Biochemist: The target is an FeS cluster biogenesis domain-containing protein from unclassified Chloroflexota: MTISIDNKTETLVTITDEALEQLKQILSEEEGTNLALRIFVQGSRAAMTLDDTEREGDVVMDFDGMRVLVDDESAPYLAGAVISYQNTLMERGFVIENANLPQSGGGCCGGSCGCGGH

The starting antibody Fv, numbered sequentially along each chain, is: VH: QVQLQQSGAELSKPGASVKMSCKASGYSTYIYPIHWIKQRPGQGLEWIGYILAYNGLTEYNQNFKDKATLTADKSSSTAYMELSSLTSEDSAVYYCARLLGSSSYWGQGTTLTVSS VL: DIQLTQSPSSLAVSAGDNVTMSCKSSQSLLNSASGINKLAWYQQKPGQSPKLLIYWASTRYSGVPDRFTGSGSGTDFTLTISRVQVEDLAIYYCHQSYSGETFGGGTKLEIK

Predicted starting complex, target first:
Amino acid sequence: MTISIDNKTETLVTITDEALEQLKQILSEEEGTNLALRIFVQGSRAAMTLDDTEREGDVVMDFDGMRVLVDDESAPYLAGAVISYQNTLMERGFVIENANLPQSGGGCCGGSCGCGGH
Amino acid sequence: QVQLQQSGAELSKPGASVKMSCKASGYSTYIYPIHWIKQRPGQGLEWIGYILAYNGLTEYNQNFKDKATLTADKSSSTAYMELSSLTSEDSAVYYCARLLGSSSYWGQGTTLTVSS
Amino acid sequence: DIQLTQSPSSLAVSAGDNVTMSCKSSQSLLNSASGINKLAWYQQKPGQSPKLLIYWASTRYSGVPDRFTGSGSGTDFTLTISRVQVEDLAIYYCHQSYSGETFGGGTKLEIK
Repeated sequence: MTISIDNKTETLVTITDEALEQLKQILSEEEGTNLALRIFVQGSRAAMTLDDTEREGDVVMDFDGMRVLVDDESAPYLAGAVISYQNTLMERGFVIENANLPQSGGGCCGGSCGCGGH
Repeated sequence: QVQLQQSGAELSKPGASVKMSCKASGYSTYIYPIHWIKQRPGQGLEWIGYILAYNGLTEYNQNFKDKATLTADKSSSTAYMELSSLTSEDSAVYYCARLLGSSSYWGQGTTLTVSS
Repeated sequence: DIQLTQSPSSLAVSAGDNVTMSCKSSQSLLNSASGINKLAWYQQKPGQSPKLLIYWASTRYSGVPDRFTGSGSGTDFTLTISRVQVEDLAIYYCHQSYSGETFGGGTKLEIK
């Protein structure tokens, strides 16, 4: 499934201006062609990495020329997630926020199966 | 351009642990996995696992889950591998590598010798 | 786990010969969405780290001479070296990245 990206179309994820600038710099320094950012969920953690190959069912997005890929298994957990960049005196890094990550354990809350909120 | 510089040769005793390093240089990218590969003398290449330095996420070959521990320091762009409970079977050259489909960079290897 | 089986395990040829070696995968390495086979070939000369030769089954890595040719799809892959030179003495490994990472057992090429 491909989500259209334009001025008024919602994307699966959001990338802050600071994070986008940093990611574009990283990709521009990498050897290779068709480089993209892959965002995924492994276990209960969201992560991102470089990739150069689309997979069947990927959600494909474009952020000012930077391709972003999310596999179909990860996509539900990443809807509404925000990729940001923190730059403090002693630490620099990307953060993925607002992901609906898998919970450890049984899933239903306290005798009710109506846990609709994320 | 991109270089992976590994720590020097190690000589260890059976039952001990050893920690080796892999430093990326040439740019400050840390959102790609650093893979570790074992090669025993006269043998092939065996994938151990990878680590994403920016958040510490790891994946291991099942054969190495109880042998290897991967860590990283994103501020120094350095990945580490610790091998525990050493035996002679652990004597090998260990490579770190960046493995992307259209590109590949390998460290020079760290030789580990485990002898009684 | 995906297994890669390389054959032959070793071969010795004269400079100028053409050689072919095989890599067979226990399951398809073809990524259907991209049409890309997630198979690479590496060269490891004595005392050196492996170096990438071919990626995506048939694409030569930057700086690799055109006498190295990769072919095949799905489960069966071939590396051909035409007009073998003395510097081609190495072990050649196939590598898959379709699911996890696996290396084949290697084909040792010797030059008589």

Structural biologist: All the structures and binding outcomes we discuss are computed, not measured.

Biochemist: Heavy-chain S102, in CDR-H3, hydrogen-bonds to target D52 through both backbone and side chain. What does S102N do?

Structural biologist: It is predicted to diminish binding sharply. Asparagine gives up both bonds, instead touching target G32 and bonding to the T33 backbone. Light-chain K38 and W56 make new bonds to D52, but these apparently cannot replace the serine's close fit.

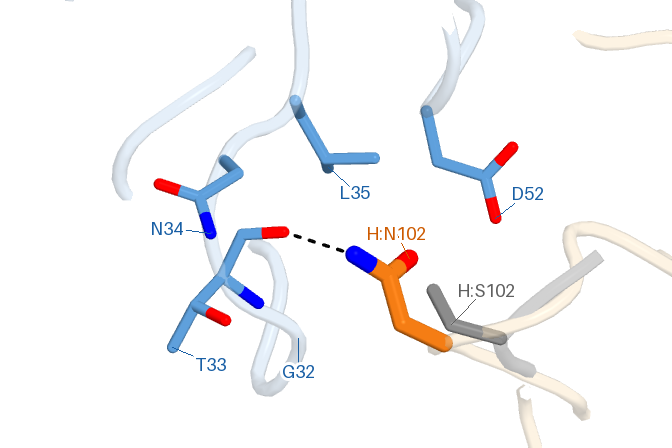
Heavy-chain S102N near target G32, T33 and D52, with the old side chain gray, the new one orange and target residues blue. Here and below, any dashes link polar atoms that lie close in one sampled model; some don't hold up in repeat predictions, and the text doesn't count them.

Biochemist: Nearby, heavy-chain L100 packs against target L35, D51 and D52. How does L100F fare?

Structural biologist: Predicted binding is greatly diminished. The ring keeps target L35 and D51 but trades D52 for L50. Phenylalanine is probably too bulky and rigid for this spot.

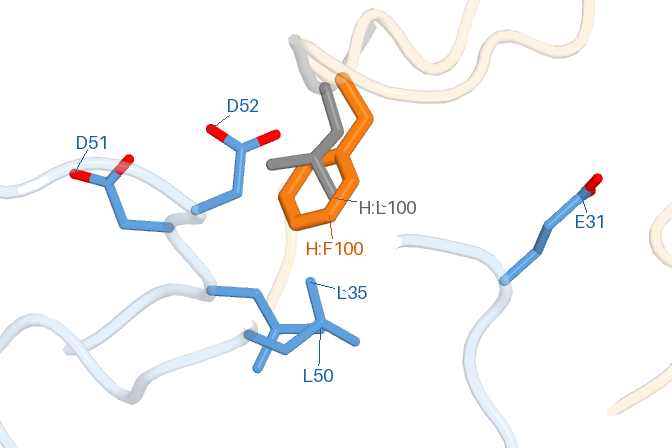
Heavy-chain L100F among target L35, L50, D51 and D52.

Biochemist: Next is heavy-chain Y54R/G56R with light-chain I36L. Y54 packs on target A47 and M48 and bonds to the M48 backbone, G56 grazes target R45, and I36 touches target T53.

Structural biologist: This variant is predicted to diminish binding severely, and it has no reliable docked position. Losing the aromatic ring while adding positive charges near target R45 could be responsible, but the three changes cannot be separated.

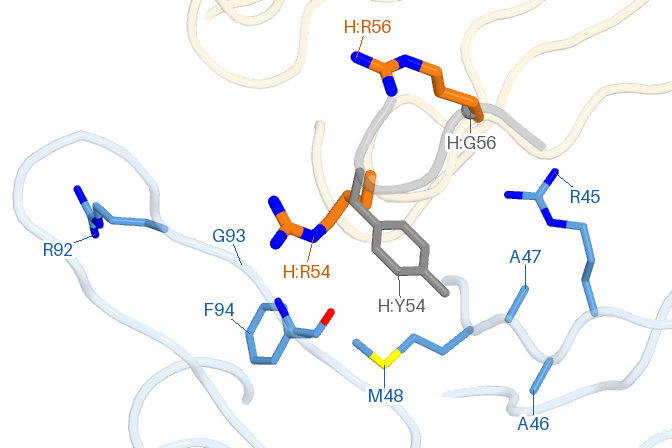
Heavy-chain Y54R/G56R, laid onto the earlier design's pose, near target R45, A47 and M48.

Biochemist: Heavy-chain L52, in CDR-H2, rests against target F40. What about L52F?

Structural biologist: Predicted binding is essentially unchanged. The ring keeps F40 and reaches target T49, while neighboring contacts are both gained and lost. There seems to be room for a larger hydrophobe, but no reward.

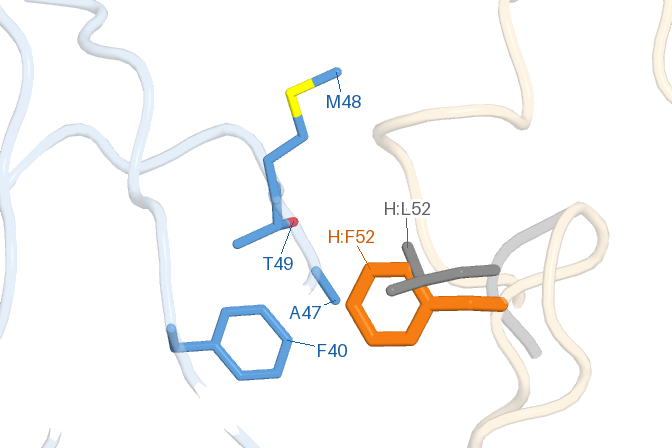
Heavy-chain L52F beside target F40 and T49.

Biochemist: Heavy-chain Y105 hydrogen-bonds to target E31. What happens with Y105E?

Structural biologist: That is predicted to diminish binding. The bond disappears and a negative charge sits close to E31, so repulsion is a likely contributor.

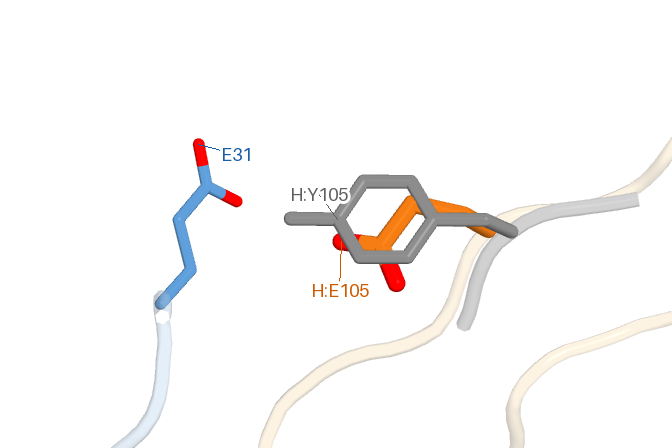
Heavy-chain Y105E beside target E31.

Biochemist: And heavy-chain Y50L, where the tyrosine hydrogen-bonds to target Q42?

Structural biologist: The predicted effect is negligible. Leucine makes no lasting target contact, so that bond looks dispensable, though a new backbone bond between heavy-chain I31 and target L50 may compensate. The starting design remains the current lead.

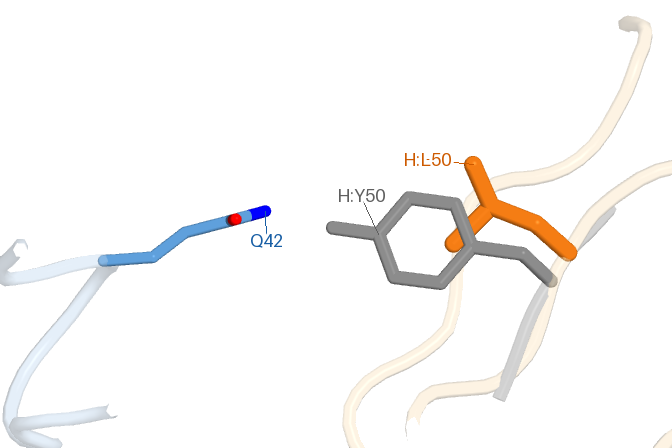
Heavy-chain Y50L near target Q42.

Biochemist: Now take heavy-chain L52I/L57F with light-chain N31I. L52 touches target F40, and L57 touches target F40, Q42 and R45. N31 packs on target T53 and bonds to the E54 backbone.

Structural biologist: Together they are predicted to boost binding, and this becomes the current lead. Heavy-chain I52 keeps target F40, heavy-chain F57 covers target F40, Q42 and A47, and light-chain I31 lies against target R55. Heavy-chain Y54 also gains target F94, and light-chain K38 forms a salt bridge with target D52. Better nonpolar packing is plausible, but no single change can take the credit.

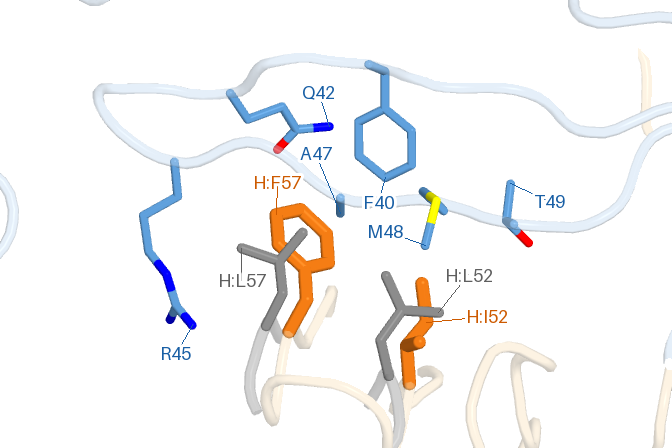
Heavy-chain L52I/L57F against target F40, Q42 and A47.

Biochemist: In this lead, heavy-chain S102 bonds to target D52 and the T33 backbone, and touches target G32 and T33. What does S102T do?

Structural biologist: Here the extra methyl is predicted to diminish binding. Threonine keeps the D52 bonds but loses the T33 bond and G32 contact, while heavy-chain S103 and Y105 lose contacts with target E31. The branch may disturb how this loop sits.

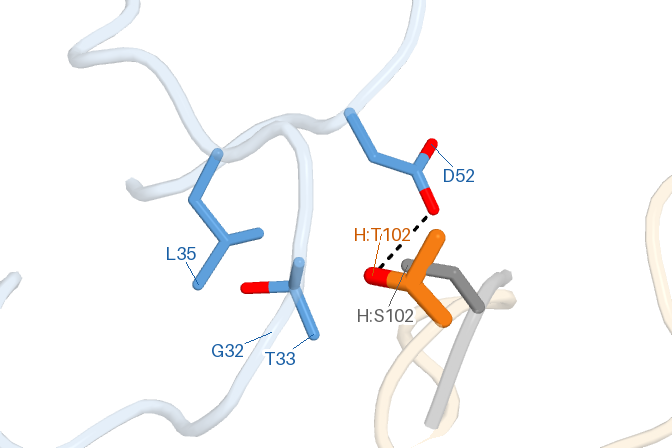
Heavy-chain S102T among target G32, T33 and D52.

Biochemist: What about heavy-chain F57L/R98P with light-chain I36T? F57 covers target F40, Q42 and A47, R98 makes a salt bridge with target E30 and bonds to the E31 backbone, and I36 touches target T53.

Structural biologist: The combination is predicted to diminish binding. Heavy-chain L57 no longer reaches target A47, and neither the proline nor the threonine holds on to the target. The lost salt bridge is a reasonable suspect, though it is not isolated.

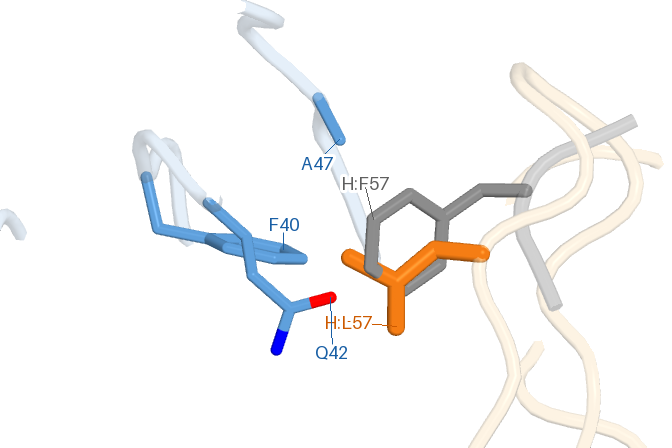
Heavy-chain F57L beside target F40, Q42 and A47.

Biochemist: Heavy-chain P33, in CDR-H1, only brushes target T49. How does P33K turn out?

Structural biologist: It is predicted to boost binding and joins the current lead. Lysine packs against T49, and neighboring heavy-chain I31 gains a backbone bond to T49 and contact with target L50, although CDR-H3 sheds some contacts. No salt bridge appears for the lysine, so its reach, or a backbone freed from proline, may be what helps.

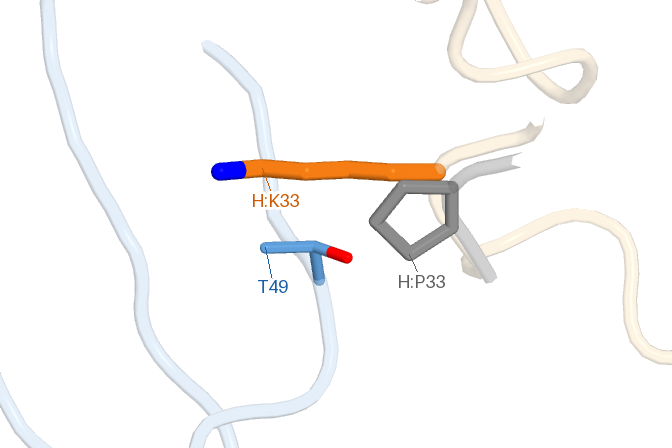
Heavy-chain P33K beside target T49.

Biochemist: Consider heavy-chain I52V/L100Y/S102R. I52 touches target F40, L100 packs on target L35, L50 and D51, and S102 bonds to target D52.

Structural biologist: Binding is predicted to diminish steeply. Valine loses target F40, tyrosine leaves target L35 and D51 to bond with T49 and the L50 backbone, and arginine forms a salt bridge with D52. Those new polar contacts do not rescue it. Crowding in CDR-H3 would fit the earlier variants at 100 and 102, but the valine may share the blame.

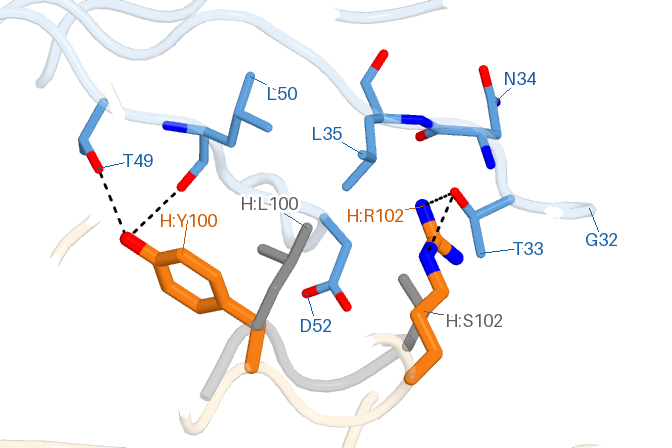
Heavy-chain L100Y/S102R near target L35, T49, L50 and D52.

Biochemist: With heavy-chain K33 present, heavy-chain S102 bonds only to target D52. What does S102T do now?

Structural biologist: This time predicted binding holds steady. Threonine keeps the backbone bond to D52 and packs against it, without the side-chain bond. Perhaps it costs less because the G32 and T33 contacts are already gone. The current lead keeps serine.

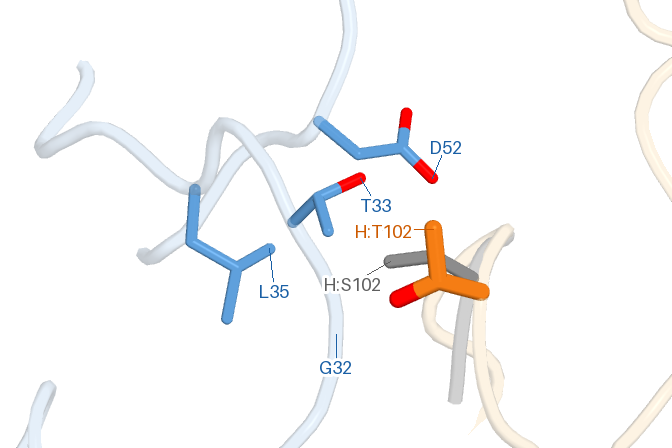
Heavy-chain S102T near target T33 and D52.

Biochemist: Light-chain Y98, in CDR-L3, bonds to target R55 through its own backbone. And Y98V?

Structural biologist: It leaves predicted binding about the same. Valine makes the same backbone bond, suggesting that the ring contributes little.

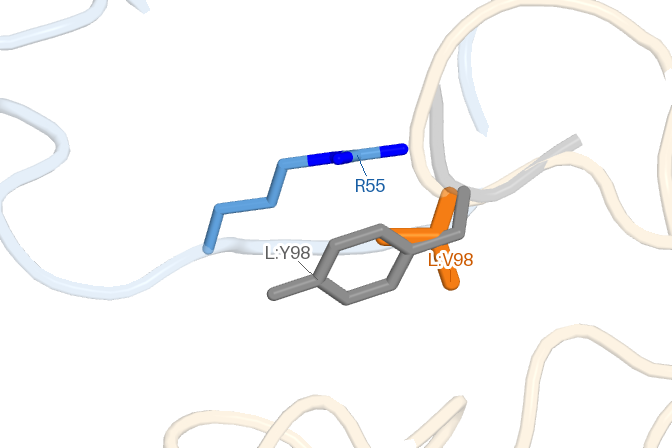
Light-chain Y98V beside target R55.

Biochemist: Then there is heavy-chain Y32F/A53R with light-chain I36V. Y32 bonds to target E30 and packs on E30 and L50, A53 has no stable target contact, and I36 touches target T53.

Structural biologist: No appreciable shift in binding is predicted. Phenylalanine keeps the packing without the hydrogen bond, arginine finds no partner, and valine still touches T53. The tyrosine hydroxyl seems optional, unless the changes offset each other.

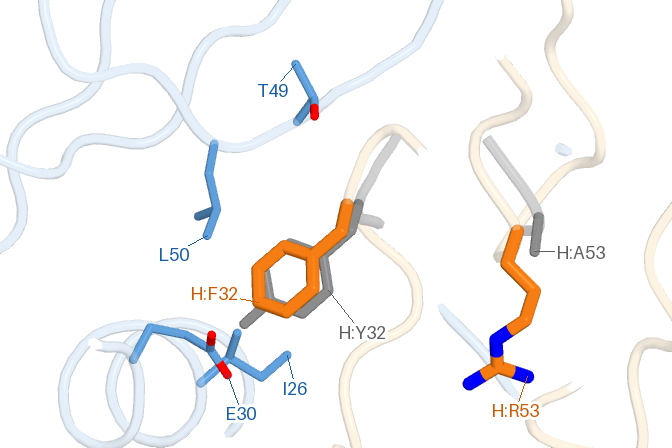
Heavy-chain Y32F/A53R near target E30, T49 and L50.

Biochemist: What of heavy-chain Y32R/G56Y with light-chain S32R? Y32 has those same contacts, G56 bonds through its backbone to target R45, and S32 hydrogen-bonds to target E56.

Structural biologist: They are predicted neither to boost nor to diminish binding. Heavy-chain R32 keeps the packing, forms a salt bridge with target E30 and bonds to the target's I26 backbone. The other two new residues lose their bonds and only skim the target, so gains and losses may cancel.

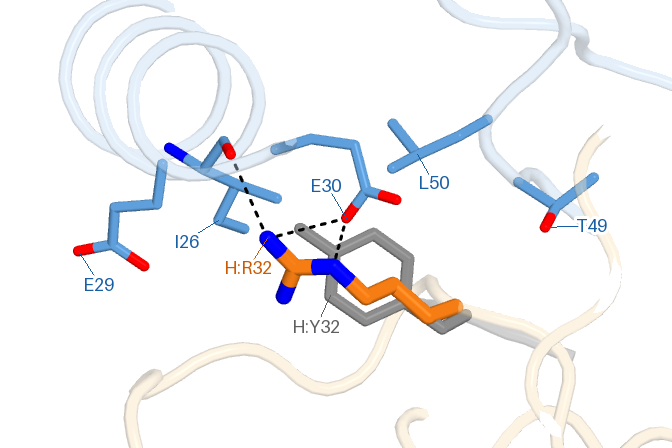
Heavy-chain Y32R among target I26, E30 and L50.

Biochemist: Light-chain I31, in CDR-L1, packs on target T53 and R55. Does I31F matter?

Structural biologist: Predicted binding stays level. The ring touches the same residues, so its extra bulk appears to add nothing.

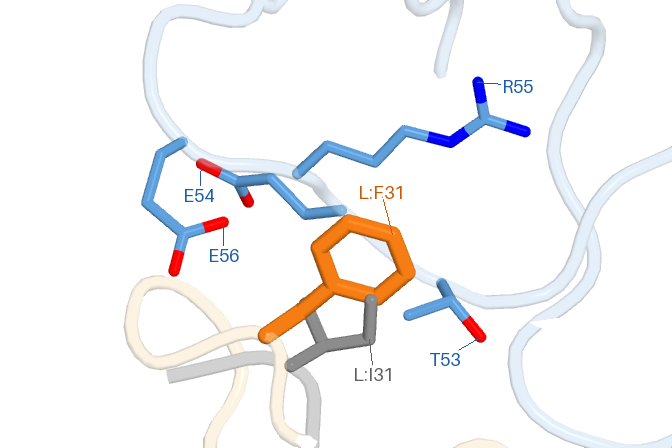
Light-chain I31F beside target T53 and R55.

Biochemist: Which design is best overall?

Structural biologist: The one carrying heavy-chain P33K/L52I/L57F and light-chain N31I. It has a confidently modelled interface and is predicted to bind far better than the start: VH: QVQLQQSGAELSKPGASVKMSCKASGYSTYIYKIHWIKQRPGQGLEWIGYIIAYNGFTEYNQNFKDKATLTADKSSSTAYMELSSLTSEDSAVYYCARLLGSSSYWGQGTTLTVSS VL: DIQLTQSPSSLAVSAGDNVTMSCKSSQSLLISASGINKLAWYQQKPGQSPKLLIYWASTRYSGVPDRFTGSGSGTDFTLTISRVQVEDLAIYYCHQSYSGETFGGGTKLEIK

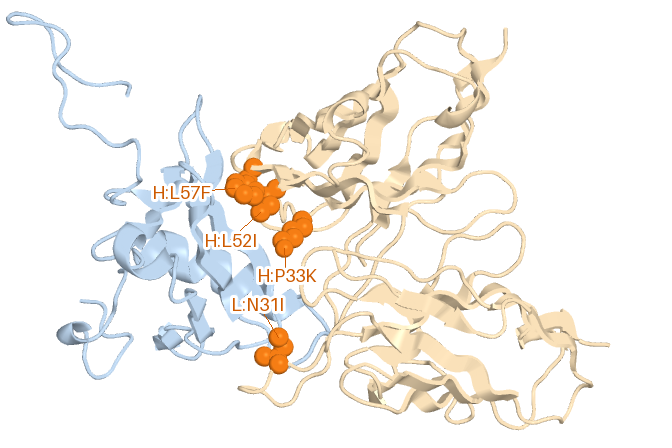
The whole final complex, with the target pale blue, the binder pale orange and side chains that differ from the start as orange spheres.

Biochemist: So what does this target want from a binder?

Structural biologist: The predictions favor hydrophobic cover over target F40, A47, M48 and F94, supplied by heavy-chain I52, Y54 and F57, though their contributions are not isolated. Along target T49 and L50, they favor heavy-chain I31 with lysine rather than proline at 33. Heavy-chain R98 pairs with target E30, and heavy-chain 32 appears to accept several large side chains.

CDR-H3 looks the most demanding. The predictions favor leucine at heavy-chain 100 against target L35, and a small serine at heavy-chain 102 bonding to target D52. Light-chain K38 pairs with that aspartate too, while a hydrophobe at light-chain 31 covers target T53 and R55.

They argue against an aromatic ring at heavy-chain 100, anything bigger than threonine at heavy-chain 102 and a negative charge facing target E31. More tentatively, since these changes come in groups, they disfavor losing heavy-chain R98 or placing arginines near target R45.